Q: What surface does the binder cover on this target, a redox-active C_GCAxxG_C_C protein from Synergistota?
Target: MTLKLLAEVHHVKLEDQVMKAALGMNGSGRYGAQCGLVEGMIMFLGIWGDLKGYSYGRIQMICNLYAEKFEKTFGSLTCGRLRPEAEATAEDPAHACRELKVKALLMDLAFLDIIEAIVGF
Starting binder: SILYRLVQKRIKKAIKRFIKAIKLLKKENFDKDDIYKGVKDYVKEIKDFFSPYMSDELVEEVLEELRRVLLA

The two are predicted to dock like this:
Amino acid sequence: MTLKLLAEVHHVKLEDQVMKAALGMNGSGRYGAQCGLVEGMIMFLGIWGDLKGYSYGRIQMICNLYAEKFEKTFGSLTCGRLRPEAEATAEDPAHACRELKVKALLMDLAFLDIIEAIVGF
Amino acid sequence: SILYRLVQKRIKKAIKRFIKAIKLLKKENFDKDDIYKGVKDYVKEIKDFFSPYMSDELVEEVLEELRRVLLA
Repeated sequence: MTLKLLAEVHHVKLEDQVMKAALGMNGSGRYGAQCGLVEGMIMFLGIWGDLKGYSYGRIQMICNLYAEKFEKTFGSLTCGRLRPEAEATAEDPAHACRELKVKALLMDLAFLDIIEAIVGF
Repeated sequence: SILYRLVQKRIKKAIKRFIKAIKLLKKENFDKDDIYKGVKDYVKEIKDFFSPYMSDELVEEVLEELRRVLLA
């Protein structure tokens, strides 16, 4: 979801092997969707940054800034902390996961817009 | 100035991408109230960062267009 949506709106072509690799990056388990949100954006930043002509060091700095922003915004980078045991008993756990996905994806768009403006100057 | 027009061009591109993303999220049946909350956060971040180069009129036009897309 993250890779596909971001690639579509930024007109980035994703090879099938990238999408296959993303399947394996769902964190350490099936419920790694929150961890997968971070890893999906990190993968996209690598692809997108390379297409922009950014150096390896610049791409790594951008990824570090993103991970910091994600943690400050959502409280954790890990599935367990984003989805504590209390969520497992939530009235609507599927809604809570989809709500997080929406918020993260829209934050990703703002992050990309801001980074592009900073680096593009 | 040249800088002002360049920033305006980037903002317009960003808004087009964002509107496309909202349409994709609606197509995937994400909850519109969750989308609306994310819209408000996105607009706030973009306005805060670009505020010397974004007029209040442009911000209100963007919010109104996004509101129409969400309610349609």

A: The 72-residue minibinder lies across the target's first and last helices. Target L5, V9, V102, L106 and L109 form a hydrophobic strip, bordered by charged E8, K69, E99, D113 and E116. Every structure and effect here is predicted by a model, with no binding measured. Replacements are always in the binder, and their contact partners are target residues.

Q: The first variant combines F30R, Y42F and F49W. What do these positions do?

A: Loop residue F30 rests on M1, R98 and V102. In helix 2, Y42 covers L109 and A110 and hydrogen-bonds to D113, while F49 meets I114 and I118. Predicted binding is greatly reduced, with no reliable placement. Charging a hydrophobic contact could be responsible, but so could either other replacement.

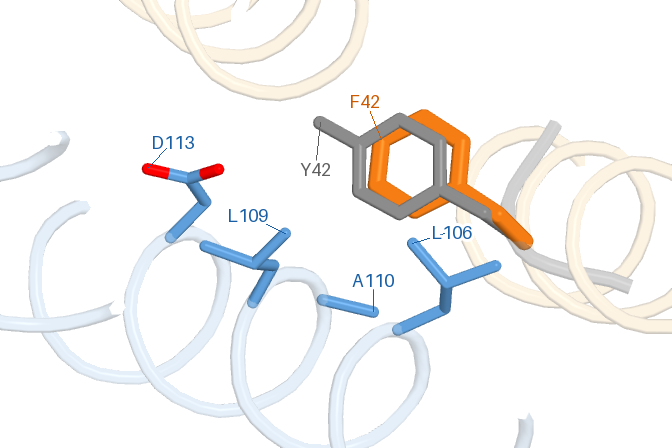
Y42F near target L109, A110 and D113, with the old side chain gray, the new orange and target residues blue. Each close-up shows one of several predicted models, with close polar atoms joined by dashes; the discussion ignores those that don't recur across predictions.

Q: And A21V, F30I and D34Q?

A: Besides F30, this alters A21, which grazes L5, V9 and L109 from helix 1, and D34, which sits against like-charged E99. The result is reduced predicted binding. V21 gains packing and Q34 hydrogen-bonds to H95, but I30 only brushes R98 and V102, and binder K20, L24 and L25 lose contacts. Those losses may outweigh the gains.

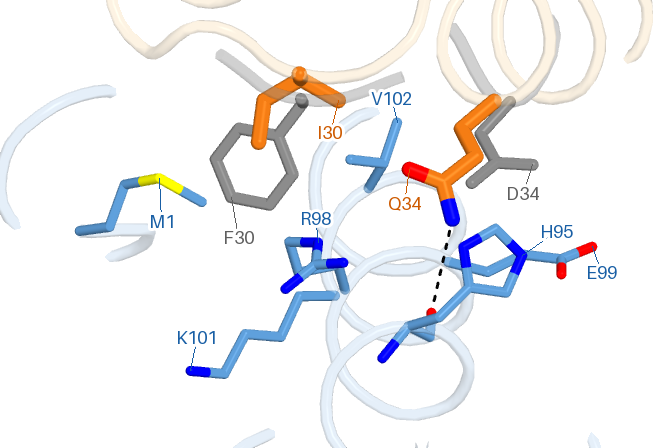
D34Q and F30I near target H95, R98, E99 and V102.

Q: What about L24W, L25E and F30V?

A: L24 lies against L5 and E8, L25 against L5 and L106, and F30 is as before. Predicted binding is sharply reduced, leaving no dependable complex. Burying glutamate among leucines is a plausible cost, though it is not isolated.

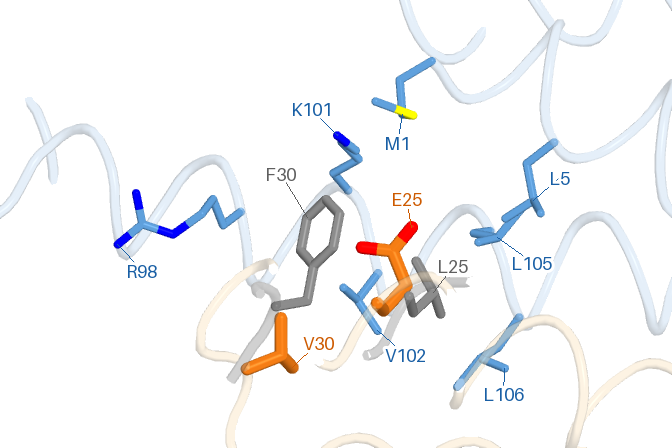
L25E and F30V near target L5, V102 and L106.

Q: How do R10K and G38A fare?

A: R10 hydrogen-bonds to the E116 backbone, and G38 hardly reaches L106. Predicted binding is essentially unchanged, so the parent sequence stays. K10 leans on F121, while A38 meets V102, K103 and L106, perhaps offsetting the lost bond.

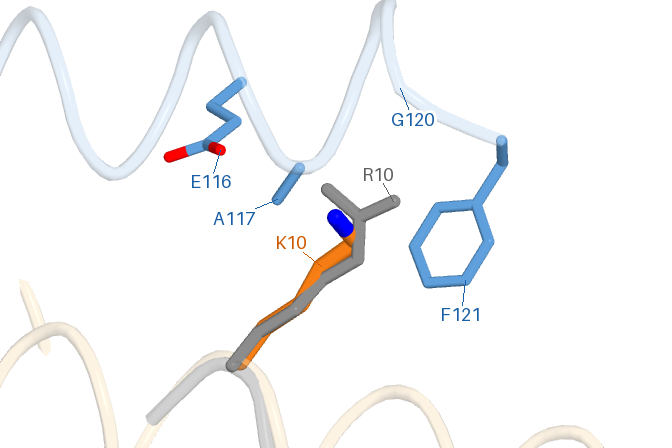
R10K near target E116 and F121.

Q: What follows from R17M, E28D and I35F?

A: R17 forms salt bridges with D113 and E116 and lies over V9 and H10. E28 touches M1 and has a backbone hydrogen bond to R98, while I35 skims V102 and L106. Predicted binding is greatly reduced, and no convincing arrangement emerges. Methionine cannot form salt bridges, one possible cause among several.

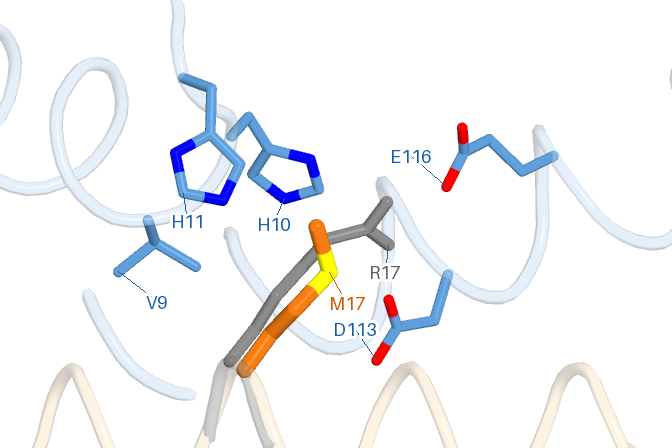
R17M near target H10, D113 and E116.

Q: Suppose I35F comes with K20I and E45Y?

A: K20 lies along E8 and V9, hydrogen-bonding to the E8 backbone, and E45 pairs with K69 and touches A110. This variant has much reduced predicted binding and no trustworthy placement. Both polar interactions become impossible, and a bulky F35 may also crowd its surroundings.

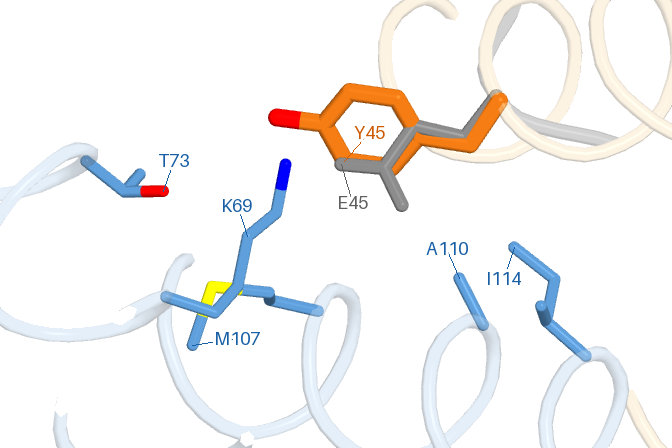
E45Y near target K69 and A110.

Q: What do L24F, N29Q and V39T do?

A: L24 covers L5 and E8, whereas N29 only grazes R98 and V39 only grazes L106. They leave predicted binding about unchanged and are not kept. F24 settles against M1, K4 and L5, while Q29 and T39 remain marginal, suggesting that this edge accommodates a ring.

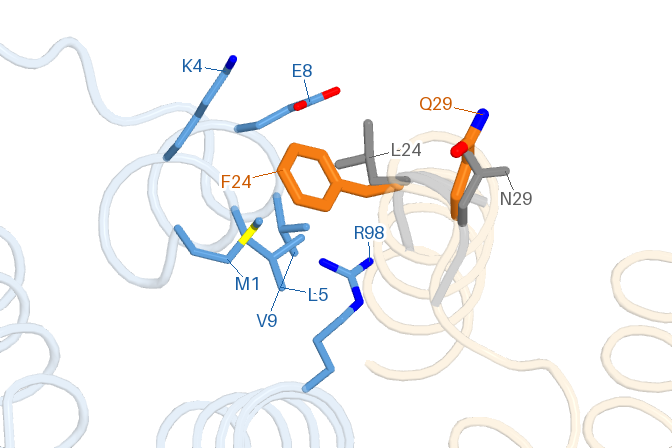
L24F and N29Q near target M1, K4, L5 and R98.

Q: And R10D with E28D?

A: R10 and E28 hydrogen-bond at opposite ends of the site, to E116 and R98. Predicted binding is reduced. Neither aspartate keeps a steady contact, probably because both are short, and D10 also brings negative charge toward E116.

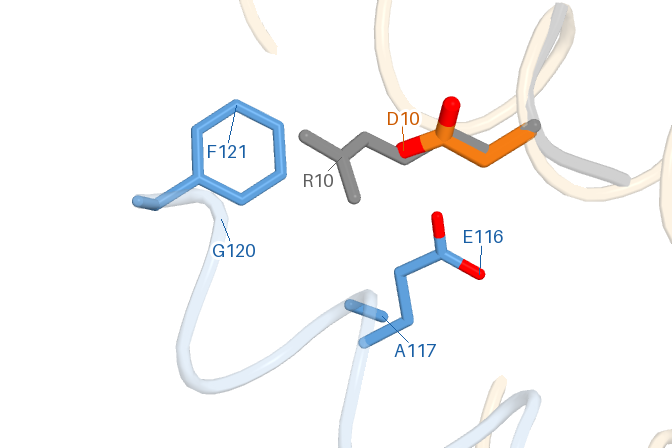
R10D near target E116 and G120.

Q: How about L6V, A21I and F30L?

A: L6 just brushes F121, A21 skims the hydrophobic strip, and F30 spans M1, R98 and V102. Together they reduce predicted binding. V6 loses contact, I21 packs against L5, V9 and L109, and L30 holds only M1. Binder K20, L24 and L25 lose contacts, as they do with V21 and I30, so branching near the backbone at 21 or losing the ring at 30 may shift the fit.

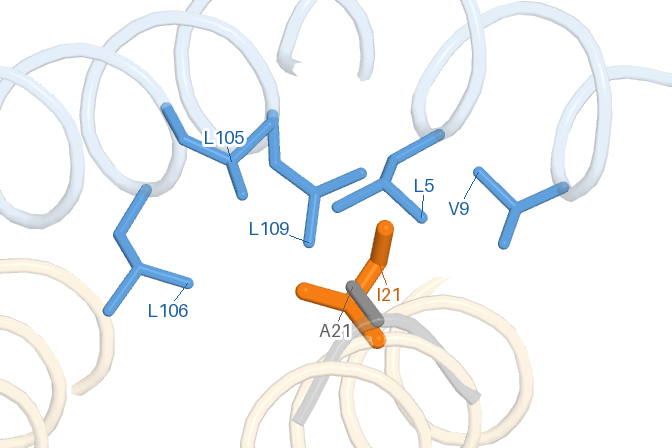
A21I near target L5, V9 and L109.

Q: What if those same positions become L6M, A21L and F30Y?

A: From the same starting contacts, predicted binding comes out roughly unchanged, and the parent sequence remains. M6 makes no lasting contact. L21 reaches V9, L105, L106 and L109, although binder L25 loses its packing. Y30 retains R98 and V102, consistent with a preference for a ring there.

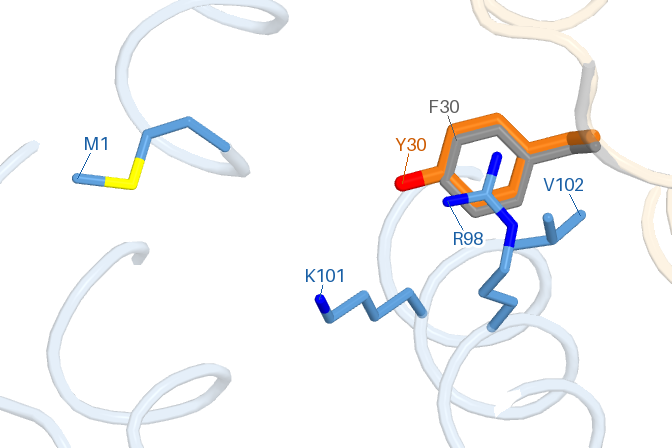
F30Y near target R98 and V102.

Q: What happens with R17N and V39W?

A: R17 bridges to D113 and E116, and V39 is barely within reach of L106. Here predicted binding is reduced. N17 touches only V9, and W39 adds no real packing. Binder K13 picks up E116 but also nears like-charged K52, apparently a poor substitute for the arginine.

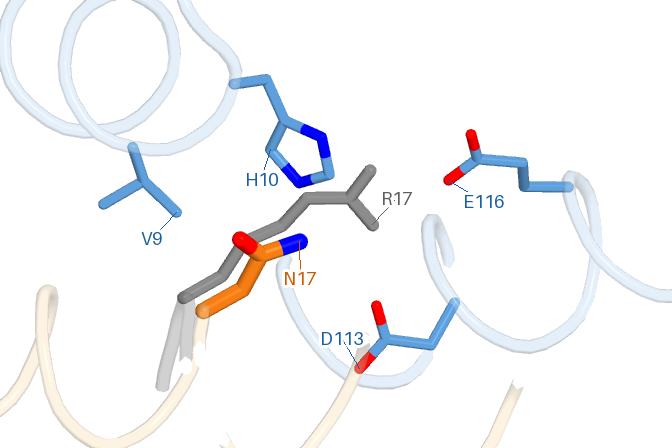
R17N near target V9, D113 and E116.

Q: And L25I with Y42K?

A: L25 sits on L5 and L106, and Y42 on L109 and A110, with its bond to D113. Predicted binding is strongly reduced, with no credible complex. Lysine may suit that hydrophobic patch poorly despite the nearby aspartate, though isoleucine's different shape could also matter.

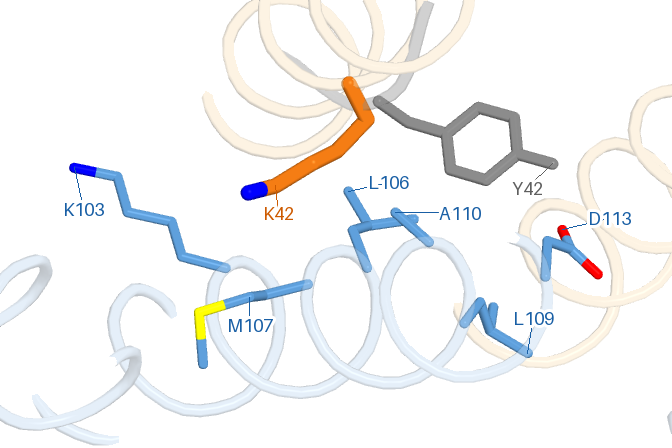
Y42K near target L109, A110 and D113.

Q: What about D34Y and I46L?

A: D34 presses against negatively charged E99, and I46 against A110 and D113. Predicted binding is improved, and this variant becomes the parent sequence. Y34 packs against E99 without the repulsion, which may help. L46 barely reaches D113, while binder F49 gains A117 and binder I22 loses L106.

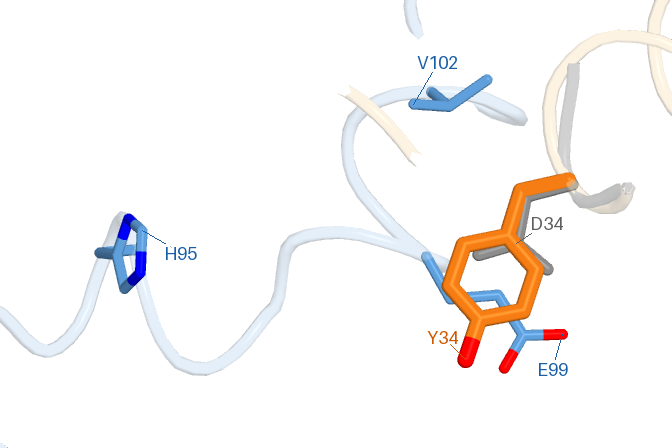
D34Y near target H95, E99 and V102.

Q: How do L3E, F18A and F50Y compare with that?

A: L3 now only grazes F121, F18 covers L106 and L109, and F50 rests on A117. The variant shows improved predicted binding and becomes the parent sequence. E3 has no steady partner, A18 scarcely touches L109, Y50 keeps A117, and binder Y34 gains V102. Removing bulk might let the helices settle, but the contacts do not clearly explain the gain.

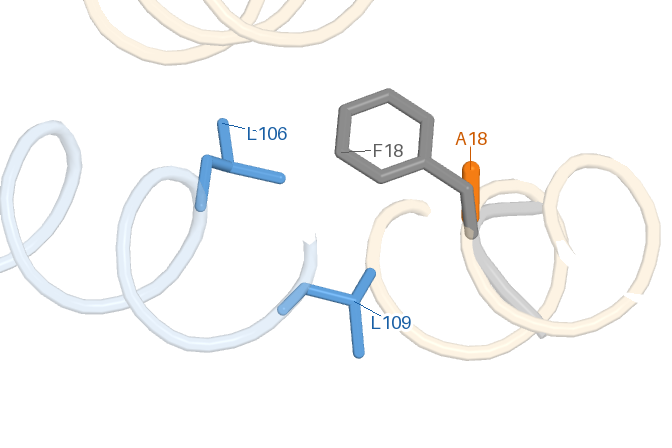
F18A near target L106 and L109.

Q: What about the reversions Y34D and L46I?

A: Y34 now lies on H95, E99 and V102, while L46 skims D113. Predicted binding is nearly unchanged, so Y34 and L46 stay. D34 faces E99 again but hydrogen-bonds to H95, and I46 regains A110. The pair's earlier benefit seems to depend on the surrounding sequence.

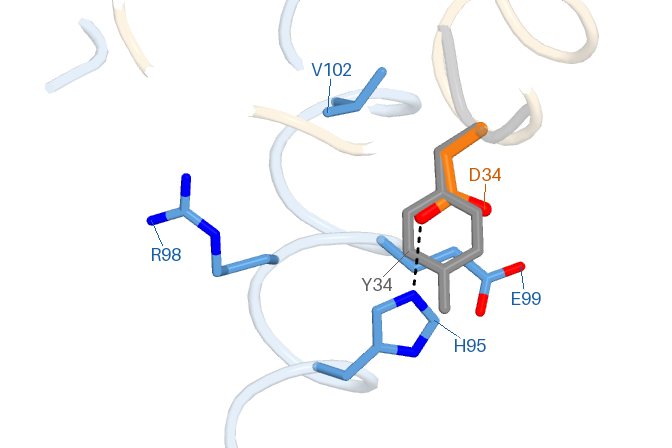
Y34D near target H95, E99 and V102.

Q: And Y42L with D48N?

A: Y42 still covers L109 and A110 and bonds to D113, while D48 has no steady partner. Predicted binding stays about unchanged, and the parent sequence is retained. L42 packs against L106 and L109, and N48 remains free. The tyrosine's hydrogen bond therefore looks dispensable here, so its loss need not explain the earlier result with Y42F.

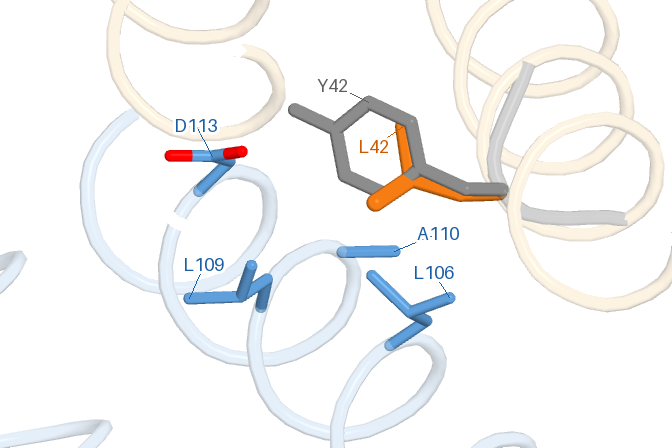
Y42L near target L106, L109 and D113.

Q: Which design is best overall?

A: The one carrying L3E, F18A, D34Y, I46L and F50Y. Its predicted binding is greatly improved over the start, and its interface is modelled with confidence.
Final binder: SIEYRLVQKRIKKAIKRAIKAIKLLKKENFDKDYIYKGVKDYVKELKDFYSPYMSDELVEEVLEELRRVLLA

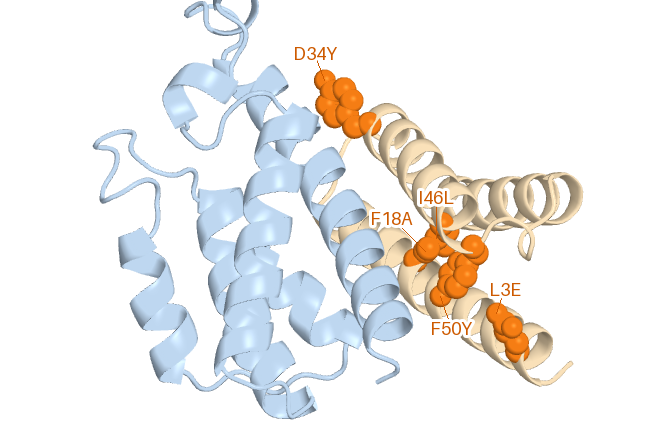
The final complex, with the target pale blue, the binder pale orange and side chains that differ from the start as orange spheres.

Q: What does this target want from a binder?

A: The predictions favor hydrophobic cover with charged partners at its border. On the binder, that means leucine at 25, leucine or phenylalanine at 24, phenylalanine or tyrosine at 30, and tyrosine or leucine at 42. Rings at 49 and 50 cover the region around target A117. Binder R17 pairs with D113 and E116, K20 with the E8 backbone, and E45 with K69, while position 10 suits a long basic residue. The best design also has a small residue at 18 and tyrosine at 34, though neither is tested alone.

The predictions disfavor charge at 25, 30 or 42, loss of the ring at 30 or the arginine at 17, aspartate at 10 or 28, and phenylalanine at 35. All these replacements come in combinations, so each warning is an inference.